Nanobody substitutions at a helix-and-loop site on CutA

The chemical problem at this site was to bind a largely polar surface, where acidic and basic side chains lay among scattered nonpolar ones on helices and a neighbouring loop. Covering such a surface strips water from polar groups, which then need new partners. The target was the divalent cation tolerance protein CutA from an unclassified Pseudonocardia, and the binder was a 116-residue nanobody.

Target sequence: MTLWEVSTATPTESDARALARSAVQAGLAAGAQVEGPVGSVFVHQGEYGEGQEWRVSLMTSEARRVALQGHLVECHVWENPQVTWRELGASDGCADWVERVTRAD

Starting nanobody: EVQLVESGGGLVQAGGSLRLFCAASGFTVSDSAMAWLRQAPGKRREWVALILDSGKKSYADSVKDRFTISRDNAKNTVSLQMNSLKPEDTAIYFCARYEDPDDLLWGQGTQVTVSS

Structure prediction before any mutation:
């Protein structure tokens, strides 16, 4: 049983909450955390930049991971957002809960 | 006070169309992410469509290409055009404000019943 954290970032808290709420209410994630503001530093097309972002971290099952990734891209305010994912270890009770909540029909 | 009032529900044959409306007061719909959700008997409330304050629209896979979310800023309303309706679309439909950090606000809902 493989669990996943899927993550993205948005320019505003409102956008982050919209992603978190829609994903959970679509049954694609069992839960989500919105963190922010966080400082963002980066280089884009050769230019140094800084800004603020809000991170969205969502916990989901292997069965729904790809659908969740697609949802985040589809609903994101940016055309080509960064969406990252990592495998989670979890207690048996947590894993059972995530599988149950994200079960597809 | 912030209020959302859904309307436009009713009985329709499979394959038919229906347009739902959500009238908002106490805030401007273009300043918030707005969503439609639905709840069928014995099921949890599920997300159907989202329109961001930027105007970007998104849909659940089950309704993609059949439903269209829109807003009318002059009337301060959000609408849901539902085409090619199926019996599984039968539900109470709710309009929601996804505004941070405020509490979510739901209206009373409007019943849509699709007969075969």
């Amino acid at each position: 049983m493989t669990l996943w954290e899927v993550s993205t970032a948005t320019p505003t808290e409102s956008d982050a909450r919209a992603l978190a709420r829609s994903a959970v209410q679509a049954g694609l994630a069992a839960g989500a955390q919105v963190e922010g503001p966080v400082g963002s530093v980066f280089v884009h097309q050769g230019e140094y930049g800084e800004g603020q972002e809000w991170r969205v971290s969502l916990m989901t099952s292997e069965a729904r991971r790809v659908a969740l990734q697609g949802h985040l891209v589809e609903c994101h305010v940016w055309e080509n957002p960064q969406v990252t994912w990592r495998e989670l270890g979890a207690s048996d009770g947590c894993a059972d809960w995530v599988e149950r909540v994200t079960r597809a029909d | 006070e912030v209020q959302l009032v859904e309307s436009g529900g009713g009985l329709v044959q499979a394959g038919g169309s229906l347009r739902l409306f959500c009238a908002a007061s106490g805030f401007t719909v273009s300043d918030s992410a707005m969503a439609w959700l639905r709840q069928a008997p014995g099921k949890r409330r599920e997300w159907v469509a989202l329109i961001l304050d930027s105007g970007k629209k998104s849909y659940a896979d089950s309704v993609k290409d059949r439903f269209t979310i829109s807003r009318d800023n002059a009337k301060n309303t959000v609408s849901l055009q539902m085409n090619s309706l199926k019996p599984e679309d039968t539900a109470i439909y709710f309009c929601a404000r996804y505004e941070d950090p405020d509490d979510l606000l739901w209206g009373q809902g409007t019943q849509v019943t699709v007969s075969s």

All structures and binding outcomes here were computed predictions, and none was checked by experiment. Residues were numbered sequentially along each chain, without an antibody numbering scheme. At each step, a script made substitutions in the best design so far, called the template.

In the starting model, the nanobody's framework residue W47 lay against target S22, Q25, A26, H71 and C75. CDR2 met the target stretch from E74 to V77, and CDR3 ran along the helix bearing target A18 and R21.

Step 1 made L52F in CDR2, where the leucine had rested against target V77. With this substitution, predicted affinity fell sharply, and the template was kept. The variant could not be placed on the target with confidence. A rigid, purely nonpolar ring may have fitted poorly beside the target loop.

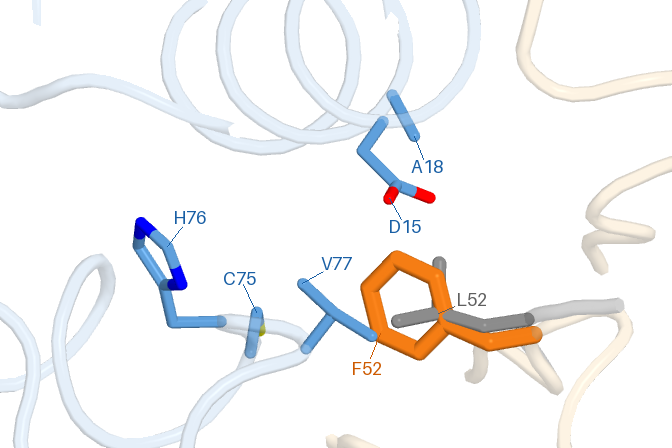
L52F overlaid on the template's pose near target C75, H76 and V77, with the old side chain in gray, the new one in orange and target residues in blue. Here and below, any dashes link polar atoms that lie close in one sampled model; a bond that most other predictions lack is treated as absent in the text.

Step 2 made E99D in CDR3, where the glutamate's backbone had hydrogen-bonded to target R21. Set against the template, the variant was a stronger predicted binder and took its place. D99 lay against target S14 instead, while binder L50 lost its packing with target A18 and binder K56 its packing with target H76. Since the charge was unchanged, the shorter side chain probably suited this end of the helix better.

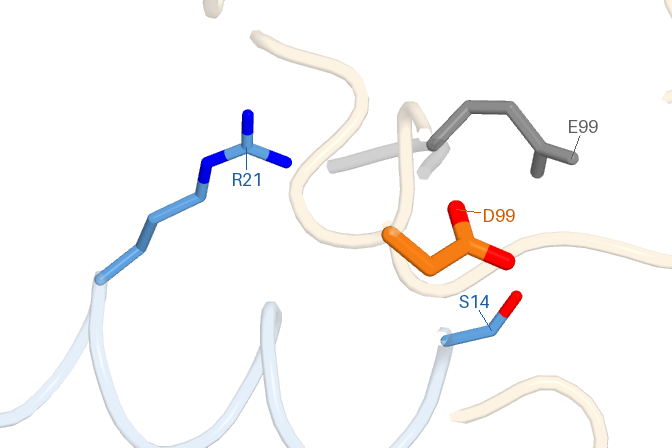
E99D with target S14 and R21.

Step 3 made P101I in CDR3, replacing a proline that had only grazed target R17. Predicted affinity was greatly improved, and the substitution was carried forward. I101 packed against target E13, and its backbone hydrogen-bonded to target R17. Binder D99 gained a backbone hydrogen bond to target S14, and binder D53 no longer sat near the like charge of target D15. Removing proline's constraint may have let the loop settle along the helix, with isoleucine adding nonpolar contact.

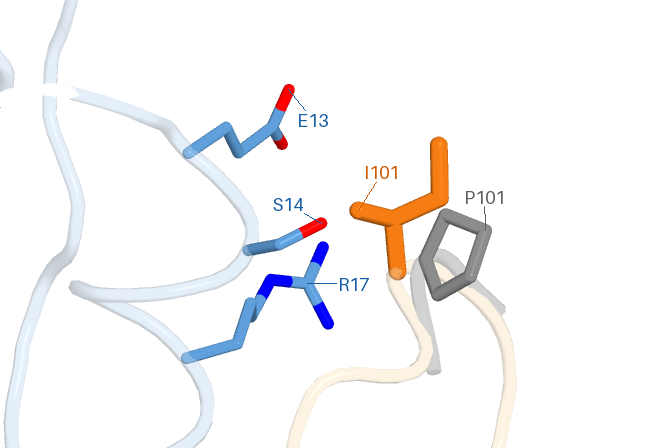
P101I with target E13, S14 and R17.

Step 4 made S58G in CDR2, where the serine had lain against target E74 and C75. With this change, modelled affinity held roughly steady, and the template was retained. Glycine made only faint contact with the same residues, which suggested that the serine side chain contributed little.

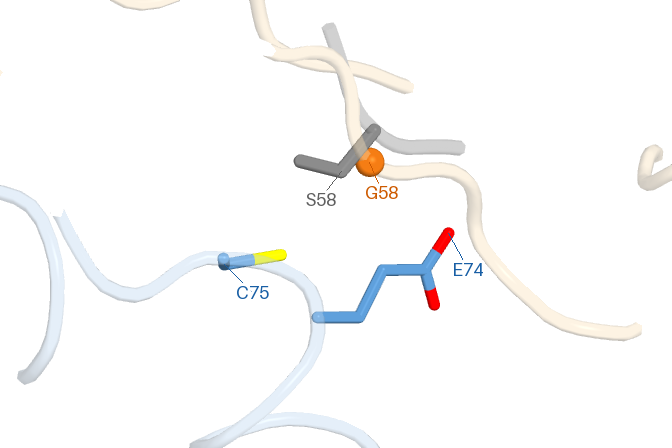
S58G with target E74 and C75.

Step 5 made S58N, replacing the same serine beside target E74 and C75. Compared with the template, the variant was a much weaker predicted binder and was dropped. Asparagine still packed against both residues, and binder I101 even gained packing with target R17, so the contacts did not explain the loss. Given that glycine had been tolerated, the position possibly had little room for a larger polar group.

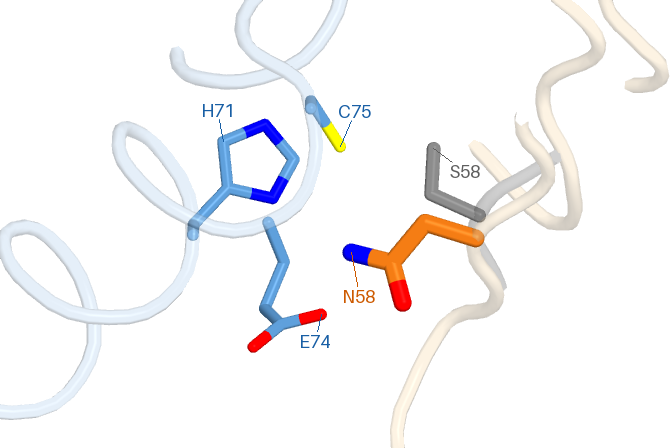
S58N with target H71, E74 and C75.

Step 6 made L50K in CDR2, at a leucine that in this template touched target C75. Computed affinity was greatly reduced, and leucine stayed. No reliable pose emerged. A likely reason was the cost of burying a charged amine in a spot that had suited a hydrocarbon side chain.

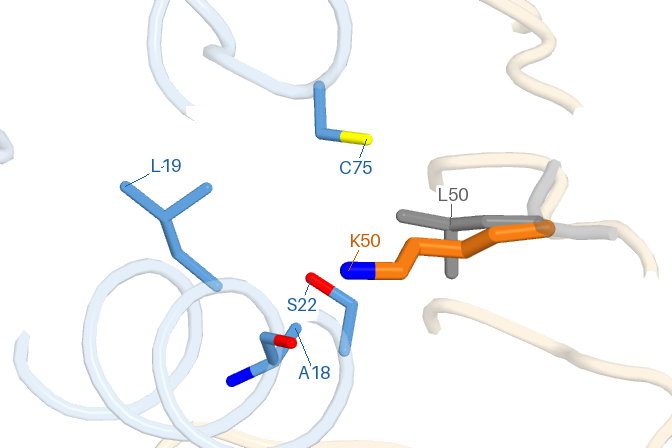
L50K overlaid on the template's pose, with target A18, L19, S22 and C75.

Step 7 made D103E in CDR3, where the aspartate had just brushed target R21. The substitution left predicted affinity about level and was not adopted. Glutamate was equally marginal to that arginine, so the extra methylene apparently brought the charge no useful partner.

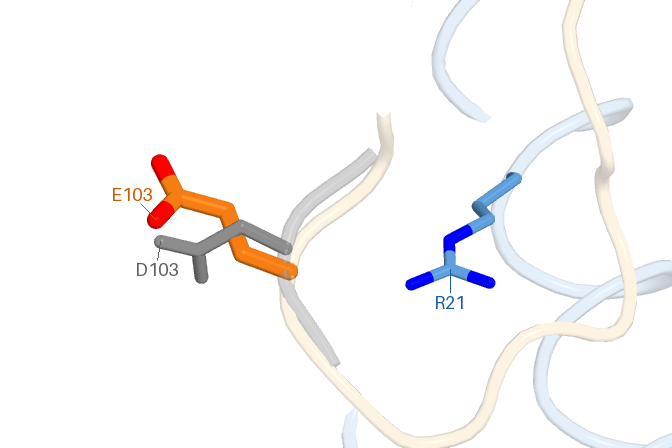
D103E with target R21.

Step 8 made L52P, replacing the CDR2 leucine that leaned on target V77. Relative to the template, the variant was predicted to bind far more weakly and was discarded. It had no dependable placement on the target. Proline has less reach than leucine, lacks a backbone NH and restricts the chain, so it may have both removed the contact and distorted CDR2.

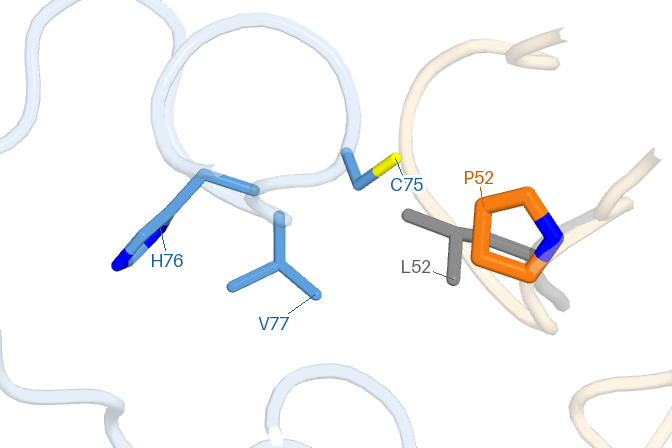
L52P overlaid on the template's pose, with target C75, H76 and V77.

Step 9 combined L52P in CDR2 with I101F and L104Q in CDR3. Binder L52 had touched target V77, I101 had engaged target E13 and R17, and L104 had lain against target R21. Expected affinity was much reduced, and the template stood. The model gave no trustworthy pose. L52P had been enough to do this alone, so little could be learned about the other two substitutions.

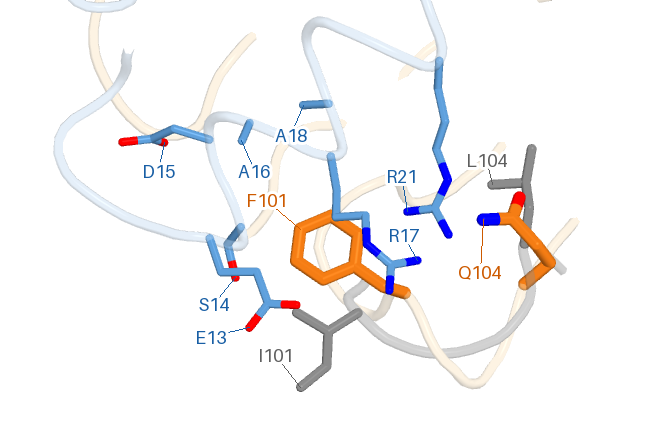
I101F and L104Q overlaid on the template's pose, with target residues including E13, R17 and R21.

Step 10 made D102Y in CDR3, where the aspartate's backbone had hydrogen-bonded to target R21. With tyrosine in place, predicted affinity hardly moved, and the template was kept. Y102 only skimmed that arginine. Tolerance of so large a change in size and charge suggested that this side chain faced mostly into solvent.

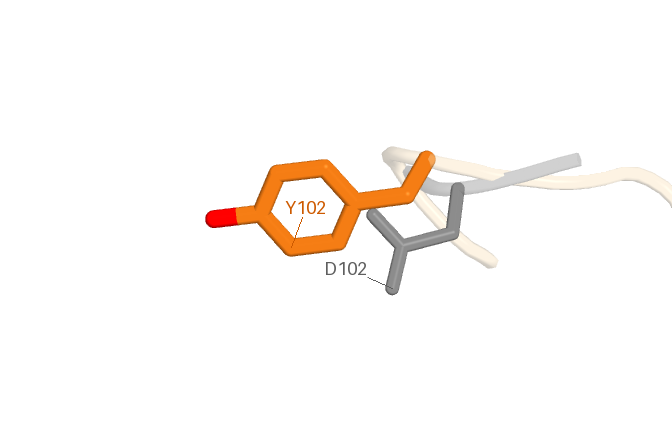
D102Y, with no target residue near enough to be drawn.

Step 11 combined S58R in CDR2 with I101D and L104Q in CDR3. The serine had contacted target E74 and C75, the isoleucine target E13 and R17, and the leucine target R21. Set against the template, this variant was a far weaker predicted binder, and none of its substitutions was kept. Its placement was uncertain. Arginine may have crowded position 58, aspartate may have been repelled by target E13, and glutamine may have weakened nonpolar packing, but these effects could not be separated.

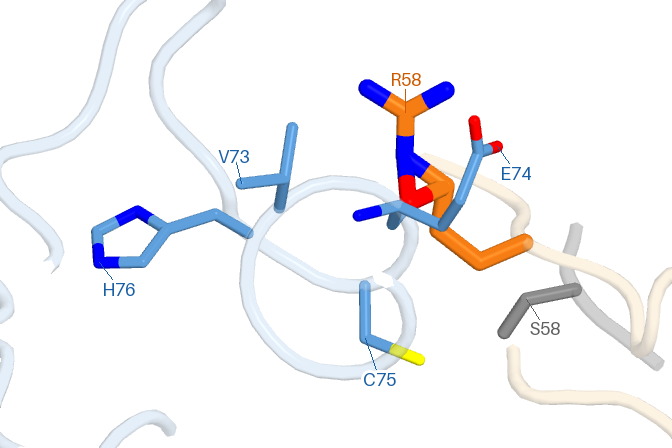
S58R with target V73, E74, C75 and H76.

Step 12 combined L52Y and S58G in CDR2 with L104I in CDR3. Binder L52 had rested on target V77, S58 on target E74 and C75, and L104 on target R21. Predicted affinity was improved, and all three substitutions entered the template. Y52 packed against target H76 and V77 and hydrogen-bonded to the backbone of target C75. G58 only grazed that cysteine, and I104 preserved the contact with target R21.

Elsewhere, binder K56 exchanged a hydrogen bond to the backbone of target E74 for one to that of target W78, and binder Y98 lost a backbone hydrogen bond with target A18. Binder D53 and D61 came near the like charges of target D15 and E74, respectively. Tyrosine's hydroxyl may have given the ring a polar anchor that phenylalanine had lacked, and glycine may have made room, but no single substitution could be credited.

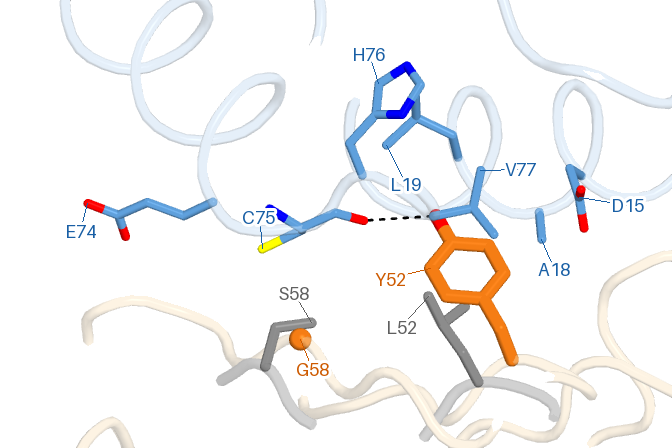
L52Y and S58G with target residues including E74, C75, H76 and V77.

Step 13 made Y98S in CDR3. The tyrosine had lain across target A18, R21, S22 and Q25, hydrogen-bonding to the arginine and the glutamine. With this substitution, modelled affinity fell, and tyrosine was retained. Serine kept only the hydrogen bond from its backbone to target R21. The loss probably reflected the helix surface that so short a side chain left uncovered.

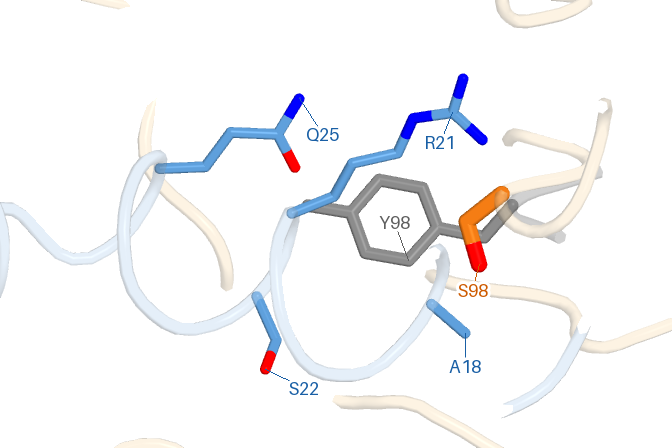
Y98S with target A18, R21, S22 and Q25.

Step 14 made Y52G, removing the CDR2 side chain that had met target C75, H76 and V77. Next to the template, the variant was a much weaker predicted binder and was set aside. Glycine made no consistent target contact, and the nanobody shifted position, taking its D61 away from target E74. The side chain at 52 therefore seemed to help hold the pose, although this step did not compare tyrosine with the original leucine.

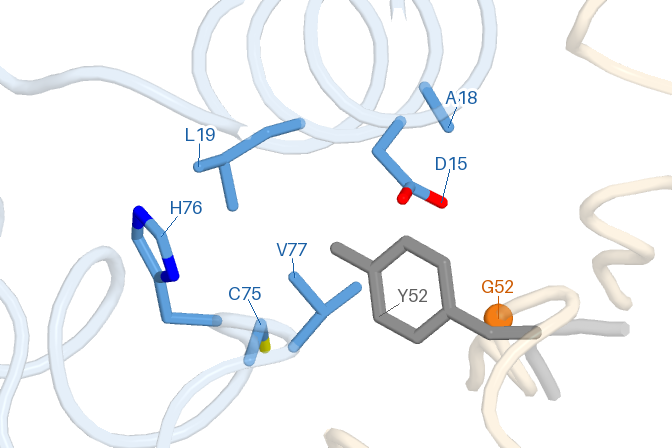
Y52G with target residues including A18, C75, H76 and V77.

Step 15 made I104F in CDR3, where the isoleucine had sat against target R21. Computed affinity was reduced, and isoleucine stayed. Phenylalanine found no stable contact with the target. Binder D99 also lost its hydrogen bond to target S14, and binder I101 lost its packing with target E13 and its hydrogen bond to target R17. The bulkier ring may have pushed part of CDR3 away from the helix.

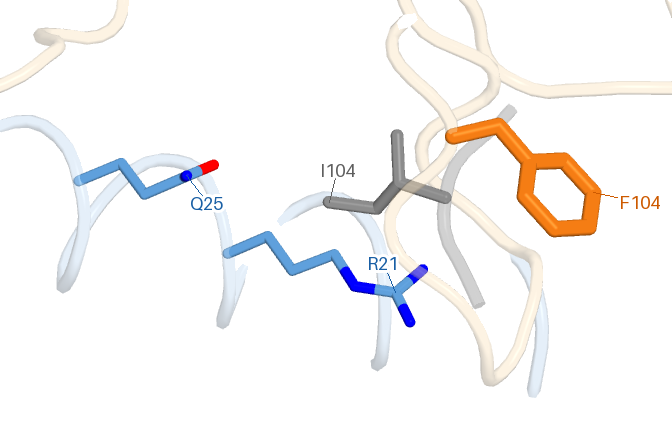
I104F with target R21 and Q25.

Step 16 combined L50I and S54R in CDR2 with Y98L in CDR3. In this template, binder L50 lightly touched target A18 and S22, S54 brushed target V77, and Y98 made its broad contact with target A18, R21, S22 and Q25. Against the template, the variant was predicted to bind far more weakly and was not kept. No credible pose was found. Losing the tyrosine plausibly contributed, as it had with serine, but the shares of the three substitutions remained unknown.

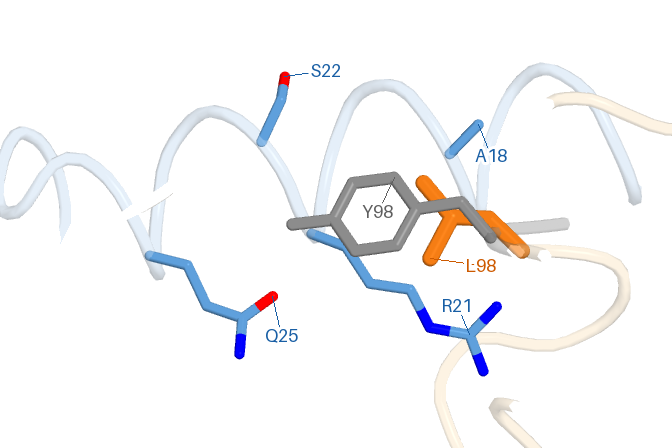
Y98L overlaid on the template's pose, with target A18, R21, S22 and Q25.

The best design overall was the template from step 12. It carried L52Y, S58G, E99D, P101I and L104I, had a confidently modelled interface, and was predicted to bind far better than the starting nanobody.

Final sequence: EVQLVESGGGLVQAGGSLRLFCAASGFTVSDSAMAWLRQAPGKRREWVALIYDSGKKGYADSVKDRFTISRDNAKNTVSLQMNSLKPEDTAIYFCARYDDIDDILWGQGTQVTVSS

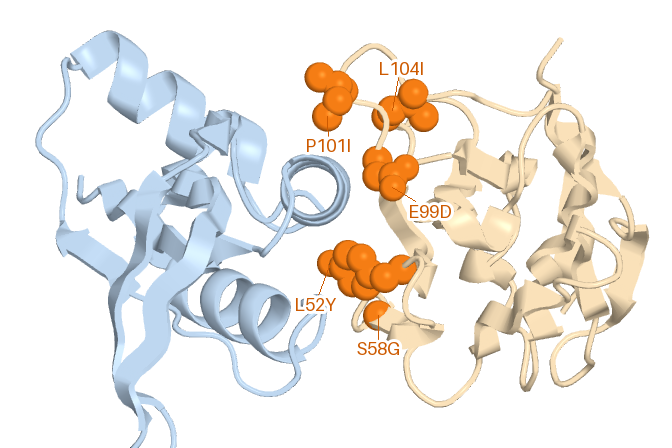
The whole final complex, with the target in pale blue, the binder in pale orange and the side chains that differ from the start as orange spheres.

Taken together, the predictions favored a binder that held the target helix with CDR3 and the target loop with CDR2. In the final model, the framework added packing from W47 and L37, a hydrogen bond from R44 to the backbone of target V101, and a salt bridge from K64 to target E74, though none of these positions was varied. Along the helix, the predictions favored tyrosine at binder position 98, aspartate over glutamate at 99, isoleucine over proline at 101, and leucine or isoleucine at 104. Much of the hydrogen bonding to target S14, R17 and R21 came from the CDR3 backbone, so loop shape probably mattered alongside side-chain chemistry. Binder positions 102 and 103 tolerated the substitutions tried.

In CDR2, the predictions favored leucine at 50, a small serine or glycine at 58, and a side chain at 52 that packed against target V77, with tyrosine there also bonding to the target backbone in the best design. The binder substitutions they weighed against were lysine at 50, phenylalanine, proline or glycine at 52, asparagine at 58, a short serine at 98 and a bulky phenylalanine at 104.